Scientist: The target is the copper chaperone PCu(A)C from a Gemmatimonadota bacterium: MRAPHLPLALLLALGACKSGPPVASATLGDLRITEGFAFRPITPASGAAYFRVRNTGSVADTLLEASSPITKGAMFHGGDMAHVDAIPLPPGGELWLKPGGTHLMLSDYSPRPEAGDSLPVTLRFAHAGSITLKLPVRRYNQ

The starting antibody Fv, numbered sequentially along each chain, is: VH: QVQLQQPGTELVKPGASVKLSCKASGYTFTDYFMHWVKQRPGQGLEWIGHIYPEDGETNYNEKFKRMATLTVDKSSSTAYMQLSSLTSEDSAVYYCARISESINTGLAYWGQGTSVTVSS VL: EIQMTQTTSSLSASLGDRVTISCRASQDIELWLNWYQQKPDGTVKLLIYYAKNLASGVPSRFSGSGSGTDYSLTISNLEQEDIATYFCQQNYKLPFTFGGGTKLEIK

Modelled complex:
């Protein structure tokens, strides 16, 4: 008559041995967001943030913009530092921002975050909507 | 360099099954969807489906759902497509393909294709 | 599913010509349109993504245009190596669908 209860203890052992630096992960509808982090900006003028997005759904989406309540500006840059407009994510598509490649440039921090802080970044997608990531802040040399 | 290796030809009798392979190299196999595309002689291209190797998640074109099955072997970095109950309409070249790793949204890497011939 | 139509199945042109290949979608696909080149040996290459963007390593004589349901691939200054079949493809919604192809021949 009632739906059976699923045991919740079954999967708690997963991920117990994660070694590398912490990363942010999130799910927004059919989008899977992983590998999120930022470097501590050297000056309040600018710093970089990184993440990965996969579209596992059946409908295309577009990453339209990013923002943070502690910065005045945010824009996507290619590895050549050229401005990149909105980023398409077709079904089965992905975007992987990583050091040396495409990245999120945040500008005019107030305050500048410290290593170990969480940097809030809101991503706005055309189809899936918005989500706020809490990016772990790393020191350079890590 | 990214390479997708496929065998060149397969001869199959009507009603039989065939399992086509696509061996990937030059990248982390589990990081990207693998796509499969059909092309009949002198005809256009048809998307069959795709699979995410990390967890086996699939989407199929409904047209092929009853005859195509996508699987992977992570240990050998190989994607497979099994085609069952073959008819002469299934004689075609079958490609595997992958998207670019940048903000490119198209299928940037293609195998050479396997030519399947179904004849009695 | 979204139907993609290339009404011209073959096209002949001379070296140095400017050619335009058309593609129509059965509904608005919001620029989610790619172009592929298939050489006579079967090799497939991505030329244009998201309607207008040139893929890496593709000569600048190729360009894409259009919006909504109507899209075009233009080849300026046609070269011998451009002998191929050209396919449009939508990646707005699954299943992905391709146009029927336009075979380009040099006179």
């Amino acid at each position: 008559m009632r739906a059976p209860h699923l045991p919740l203890a079954l999967l708690l052992a997963l991920g117990a041995c994660k070694s590398g630096p912490p990363v942010a992960s999130a799910t927004l509808g059919d989008l899977r967001i992983t590998e999120g982090f930022a470097f501590r900006p050297i000056t309040p003028a600018s710093g970089a943030a990184y993440f990965r997005v996969r579209n596992t759904g059946s409908v295309a989406d577009t990453l339209l913009e990013a923002s943070s309540p502690i910065t005045k500006g945010a824009m996507f840059h290619g590895g050549d530092m050229a401005h990149v407009d909105a980023i398409p994510l077709p079904p089965g598509g992905e975007l992987w921002l990583k050091p040396g490649g495409t990245h999120l440039m945040l500008s005019d921090y107030s305050p500048r975050p410290e290593a170990g802080d969480s940097l809030p970044v809101t991503l706005r997608f055309a189809h899936a909507g918005s989500i706020t990531l809490k990016l772990p802040v790393r020191r350079y040399n890590q | 360099q990214v390479q997708l290796q496929q065998p060149g030809t397969e001869l199959v009798k009507p009603g039989a099954s065939v399992k086509l392979s696509c061996k990937a190299s030059g990248y982390t196999f589990t990081d990207y969807f693998m796509h499969w595309v059909k092309q009949r002689p002198g005809q256009g291209l048809e998307w069959i489906g795709h699979i995410y190797p990390e967890d086996g998640e699939t989407n199929y074109n409904e047209k092929f759902k009853r005859m195509a099955t996508l699987t992977v072997d992570k240990s050998s970095s190989t994607a497979y497509m099994q085609l069952s109950s073959l008819t002469s309409e299934d004689s075609a070249v079958y490609y595997c393909a992958r998207i670019s790793e940048s903000i490119n949204t198209g299928l940037a890497y293609w195998g050479q294709g396997t030519s399947v011939t179904v004849s009695s | 599913e979204i139907q993609m139509t290339q009404t011209t199945s073959s096209l002949s042109a001379s070296l140095g010509d400017r050619v335009t290949i058309s593609c129509r979608a059965s509904q608005d696909i919001e620029l989610w349109l790619n172009w592929y080149q298939q050489k006579p040996d079967g090799t497939v290459k991505l030329l244009i993504y998201y309607a207008k963007n040139l893929a890496s390593g593709v000569p600048s004589r190729f360009s894409g245009s259009g919006s909504g349901t109507d899209y075009s691939l233009t080849i300026s200054n046609l070269e011998q190596e451009d002998i191929a079949t050209y396919f449009c493809q939508q990646n707005y919604k699954l299943p992905f669908t391709f146009g029927g192809g336009t075979k380009l021949e040099i006179k």

Colleague: All structures and binding outcomes here are computed predictions, not measurements.

Scientist: VL Y92 makes a backbone-to-backbone hydrogen bond with target A60. Is the VL Y92P variant predicted to strengthen or weaken binding?

Colleague: Neither; predicted binding stays about the same. Proline keeps that bond, which suggests the tyrosine ring matters little. The mutation is not carried forward.

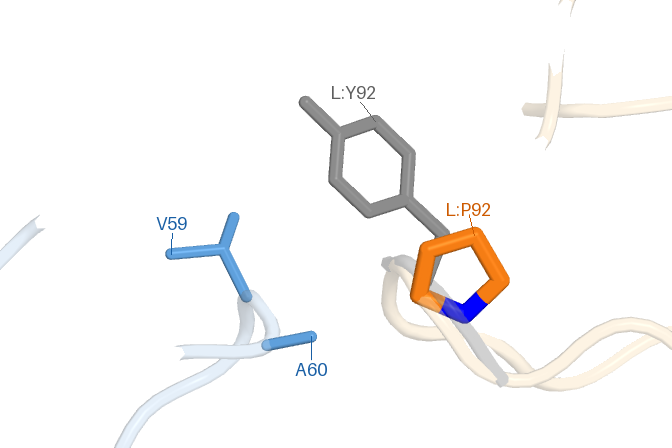
VL Y92P near target V59 and A60, with the old side chain gray, the new one orange and target residues blue. Each close-up shows one of several predicted models, with close polar atoms joined by dashes; the discussion ignores those that don't recur across predictions.

Scientist: VH F33 rests against target T56 and G92. Does VH F33Y raise, lower or preserve binding?

Colleague: It raises predicted binding, giving the best design so far. Tyrosine keeps the G92 contact and trades T56 for packing and a hydrogen bond with target R54, which also gains salt bridges to VH D55 and E57. The added hydroxyl may hold that arginine where the acids can reach it.

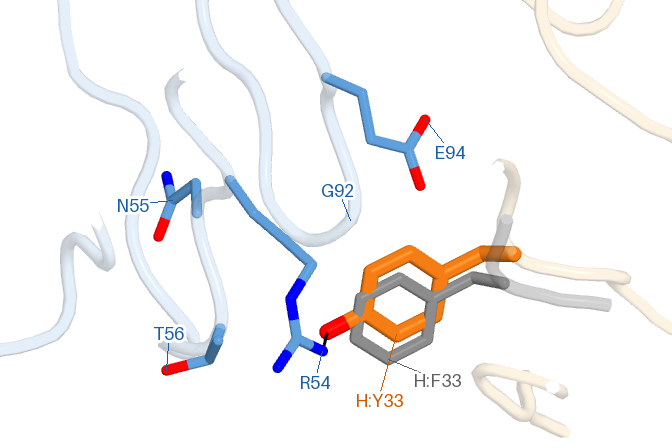
VH F33Y near target R54, T56 and G92.

Scientist: VH T105 touches target P88 and P90, and VL K93 touches target V59. What happens with VH T105W plus VL K93R?

Colleague: Predicted binding deteriorates, so both are dropped. Each keeps its contacts, and tryptophan adds a hydrogen bond to the P88 backbone, but VL W32 loses target D61. The bulky ring may disturb its neighbors, though neither mutation can be singled out.

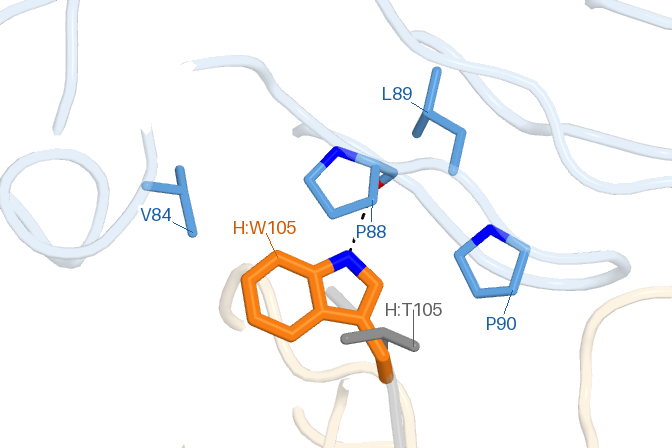
VH T105W near target P88 and P90.

Scientist: VL L94 lies against target S58 and P91 and bonds backbone to backbone with S58, as VL Y92 does with target A60. What do VL Y92D and L94F do to the strength of the complex?

Colleague: They weaken it greatly in the prediction. No reliable binding arrangement emerges, so contacts cannot explain the loss.

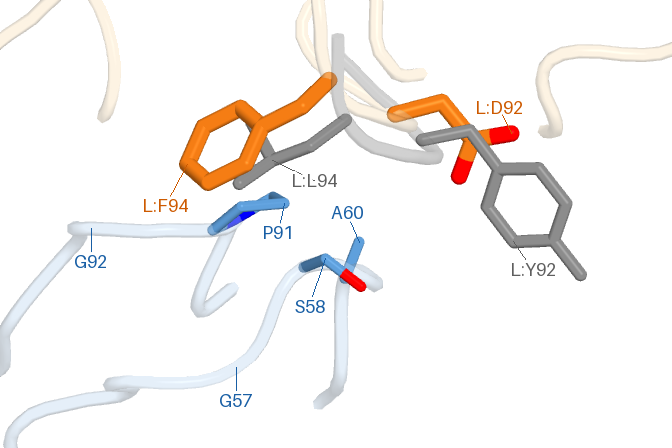
VL Y92D and L94F near target S58, A60 and P91.

Scientist: VH I103 only grazes target P88. Tighter or looser binding after VH I103Y together with VL L94F, beside target S58 and P91?

Colleague: Far looser, as modelled, and again the antibody cannot be placed with confidence. Both of these variants share VL L94F, so I suspect phenylalanine fits poorly where leucine sits.

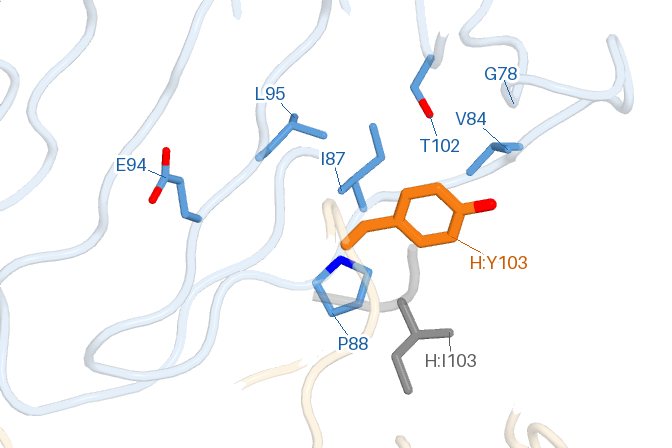
VH I103Y near target V84, P88 and L95.

Scientist: VH D31 touches target W96 and holds target R52 by a salt bridge and a backbone hydrogen bond. VL F96 touches target P91. VH D31R with VL F96I: good idea or bad?

Colleague: Neither, really. Predicted binding holds steady, and neither is kept. Arginine retains the backbone bond and forms a salt bridge with target E35, perhaps offsetting its like charge beside R52. The smaller VL I96 makes no lasting contact.

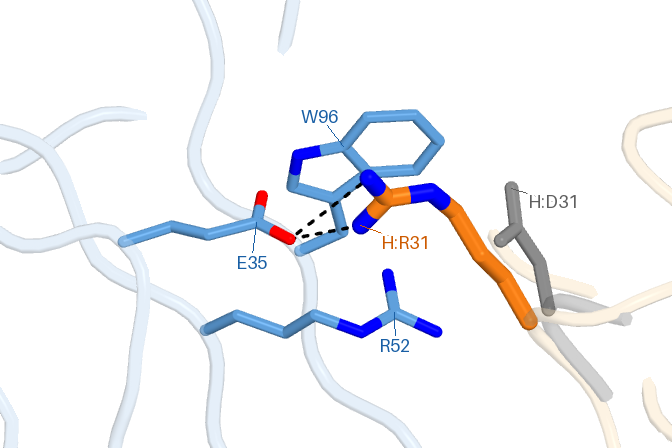
VH D31R near target E35, R52 and W96.

Scientist: VH H50 brushes target P91 and G92, while VH E57 forms salt bridges with target R32 and R54. Are VH H50R and E57G predicted to strengthen or weaken binding?

Colleague: They are predicted to weaken it sharply. The new arginine hydrogen-bonds to the target backbone at T56, G57 and P91, but glycine gives up the salt bridges, VH Y33 loses R54, and VH D31 loses its bridge to target R52. Removing an acid while adding a positive charge probably suits this arginine-rich patch poorly.

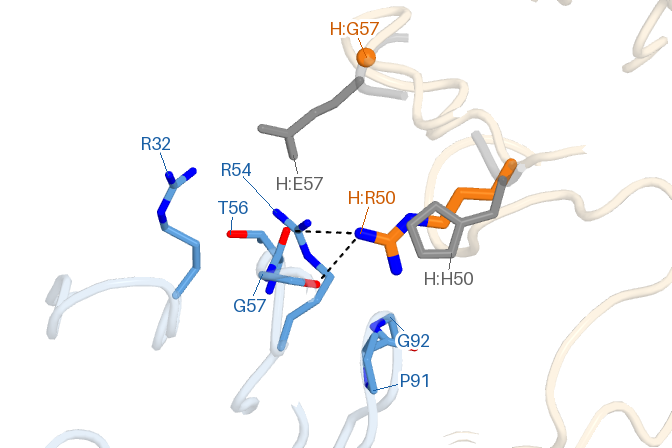
VH H50R and E57G near target R32, R54, T56 and P91.

Scientist: VH N104 sits against target L95. Does VH N104G raise, lower or preserve binding?

Colleague: It preserves predicted binding and is not adopted. Glycine hardly reaches the target, but VH I103 settles against target P88 and L95, and VL Y50 against P88, which may compensate.

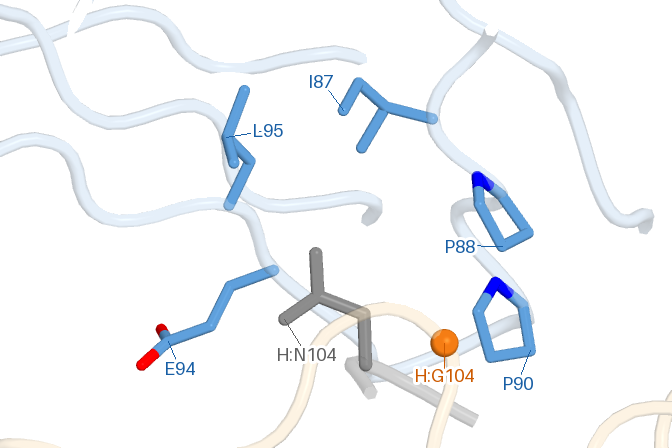
VH N104G near target P88, P90 and L95.

Scientist: VH Y32 just reaches target E94, and VH T105 contacts target P88 and P90. What happens when the binder carries VH Y32M and T105S?

Colleague: Binding is expected to stay level, so neither is retained. Methionine remains marginal, and serine keeps both proline contacts, suggesting that threonine's methyl group is dispensable.

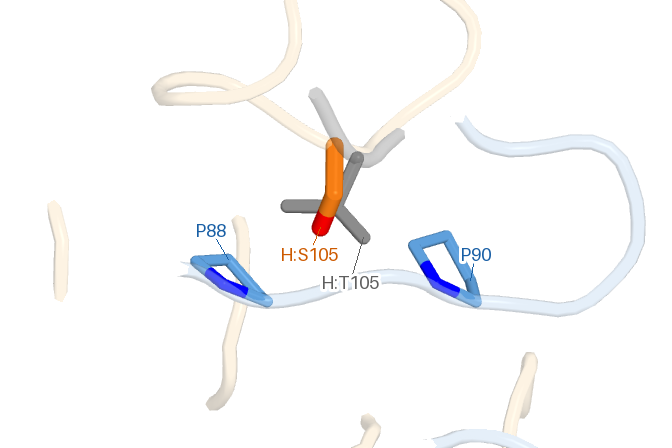
VH T105S near target P88 and P90.

Scientist: VH Y33 engages target R54 and G92, while VH N59 skims target T56. What do VH Y33E and N59T do to the complex?

Colleague: They weaken it in the model. Glutamate only brushes target G92 and G93, threonine finds no steady partner, and VH D31 and Y52 lose their bonds to target R52. An acid probably cannot replace tyrosine's ring and reach, although VH N59T may share the blame.

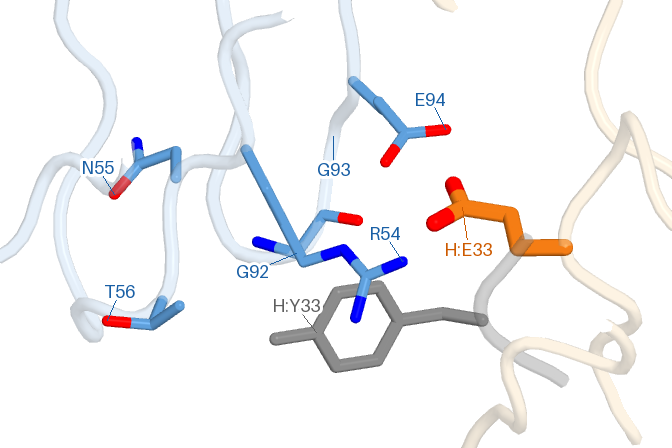
VH Y33E near target R54, G92 and G93.

Scientist: VH D31 still has its salt bridge to target R52. Tighter or looser after VH D31L?

Colleague: Neither, by prediction, so aspartate stays. Leucine keeps the backbone bond and lies against target R52 and W96. Nonpolar contact seems to make up for the lost charge pair.

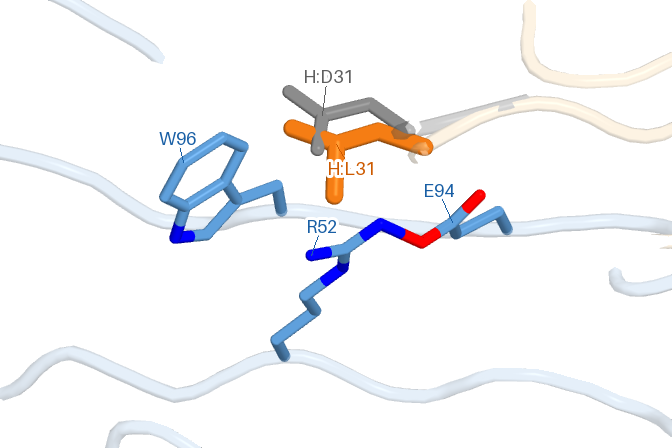
VH D31L near target R52 and W96.

Scientist: With VH D31 on target R52 and W96, and VH Y32 scarcely reaching target E94, is VH D31I plus Y32H a good idea or bad?

Colleague: Good; predicted affinity rises, and both join VH F33Y in the best design so far. Isoleucine rests on W96, histidine hydrogen-bonds to E94, and VH E54 takes over the salt bridge with R52. The shorter histidine may put a hydrogen-bond donor at a better distance, but this pair cannot assign the credit.

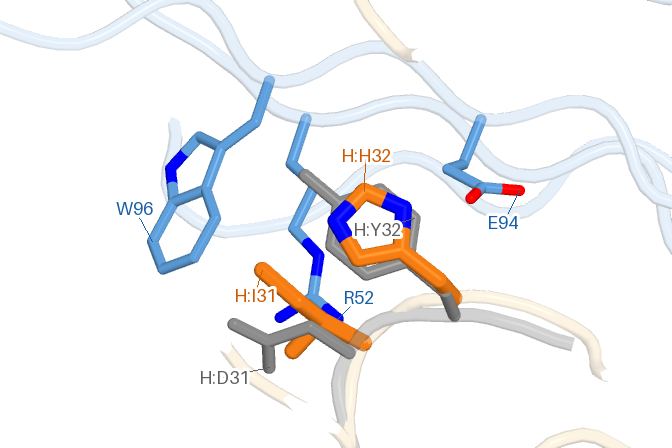
VH D31I and Y32H near target R52, E94 and W96.

Scientist: VL W32 spans target A60, D61, P88 and P90, and VH I103 grazes P88. Is VH I103Y with VL W32F predicted to strengthen or weaken binding?

Colleague: Neither; predicted binding is similar, and the pair is set aside. Tyrosine reaches target G78 and V84, while phenylalanine keeps all but D61. Elsewhere, lost bonds to target R52 and R32 may cancel any gains.

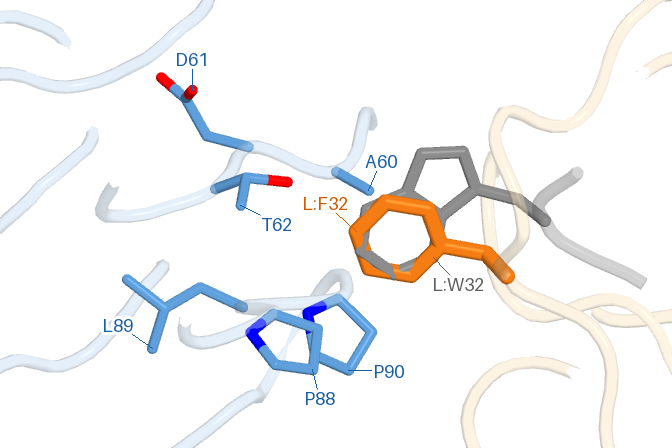
VL W32F near target A60, D61, P88 and P90.

Scientist: Does VH I103Y alone, at the edge of target P88, raise, lower or preserve binding?

Colleague: It preserves computed binding and is not kept. Tyrosine also only grazes P88. Although the background has changed, this points further toward VL L94F as the cause of their earlier joint loss.

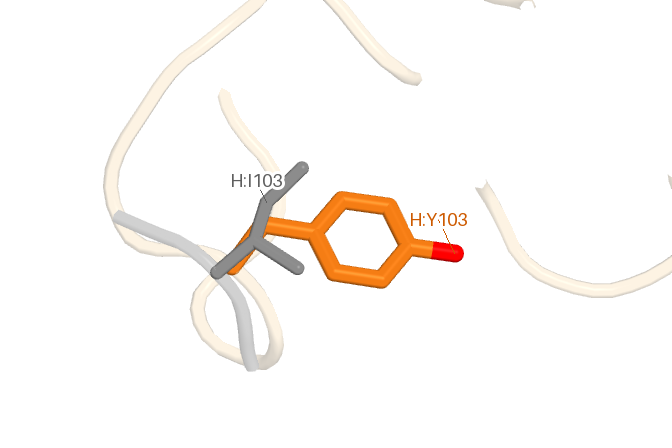
VH I103Y, with no target residue close enough to be drawn.

Scientist: VH I31 rests on target W96. What happens with the reversal VH I31D, plus VH I103Y beside target P88?

Colleague: Predicted binding stays level, so the best design so far stands. Aspartate reclaims target R52 from VH E54, and tyrosine stays peripheral. Since restoring aspartate seems to cost little, VH Y32H is the likelier source of the earlier gain.

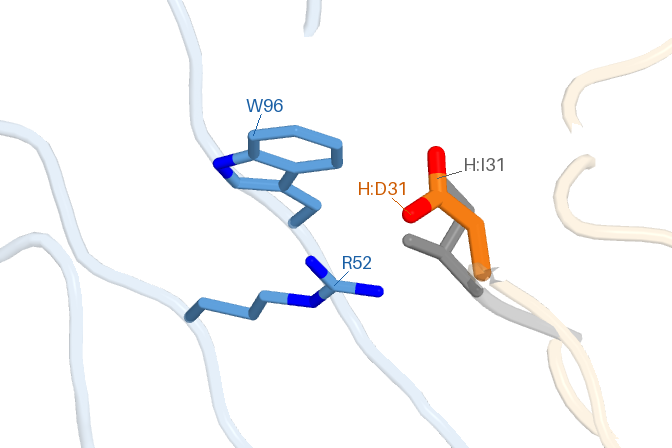
VH I31D near target R52 and W96.

Scientist: VL N91 lightly touches target A60, P90 and P91, and VL W32 covers target A60, D61, P88 and P90. What do VL W32F and N91V do to the complex?

Colleague: Nothing notable to its predicted strength, and neither is adopted. Valine settles against P90, phenylalanine again loses only D61, and VH E54 releases target R52. A smaller aromatic ring appears sufficient against these prolines.

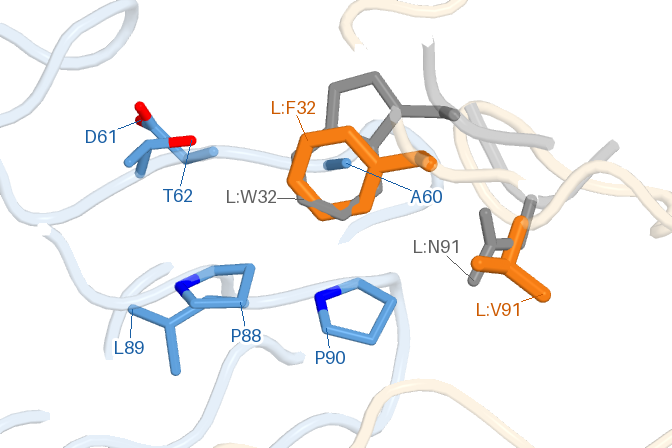
VL W32F and N91V near target A60, P88 and P90.

Scientist: Which design is best overall?

Colleague: The one carrying VH D31I, Y32H and F33Y, which has a confidently modelled interface and is predicted to bind far better than the start: VH: QVQLQQPGTELVKPGASVKLSCKASGYTFTIHYMHWVKQRPGQGLEWIGHIYPEDGETNYNEKFKRMATLTVDKSSSTAYMQLSSLTSEDSAVYYCARISESINTGLAYWGQGTSVTVSS VL: EIQMTQTTSSLSASLGDRVTISCRASQDIELWLNWYQQKPDGTVKLLIYYAKNLASGVPSRFSGSGSGTDYSLTISNLEQEDIATYFCQQNYKLPFTFGGGTKLEIK

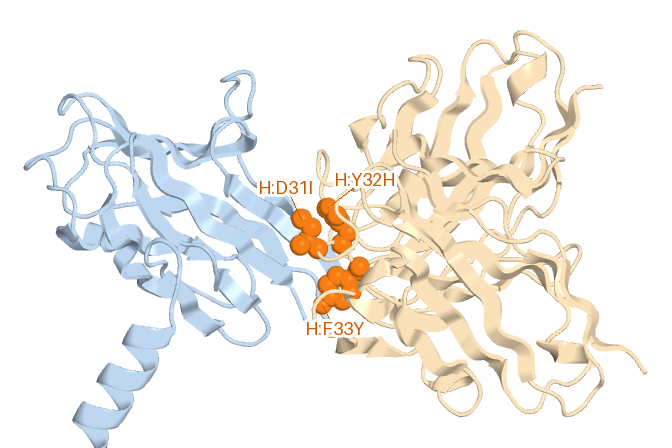
The final complex, with the target pale blue, the binder pale orange and the side chains from VH D31I, Y32H and F33Y as orange spheres.

Scientist: What does this target want from a binder?

Colleague: Around target R32, R52 and R54, the predictions favor acids at VH 54, 55 and 57, with hydrogen-bonding tyrosines at VH 33 and 52. Histidine at VH 32 appears to suit target E94, while VH 31 accepts charged or aliphatic side chains against target W96.

Around target P88, P90 and P91, they favor an aromatic ring at VL 32, a small side chain at VH 105 and leucine at VL 94, with backbone bonds from VL 92 and 94 to target A60 and S58. They disfavor phenylalanine at VL 94, tryptophan at VH 105, glutamate at VH 33 and a more positive surface facing the target's arginines, though each of those warnings is inferred from paired mutations.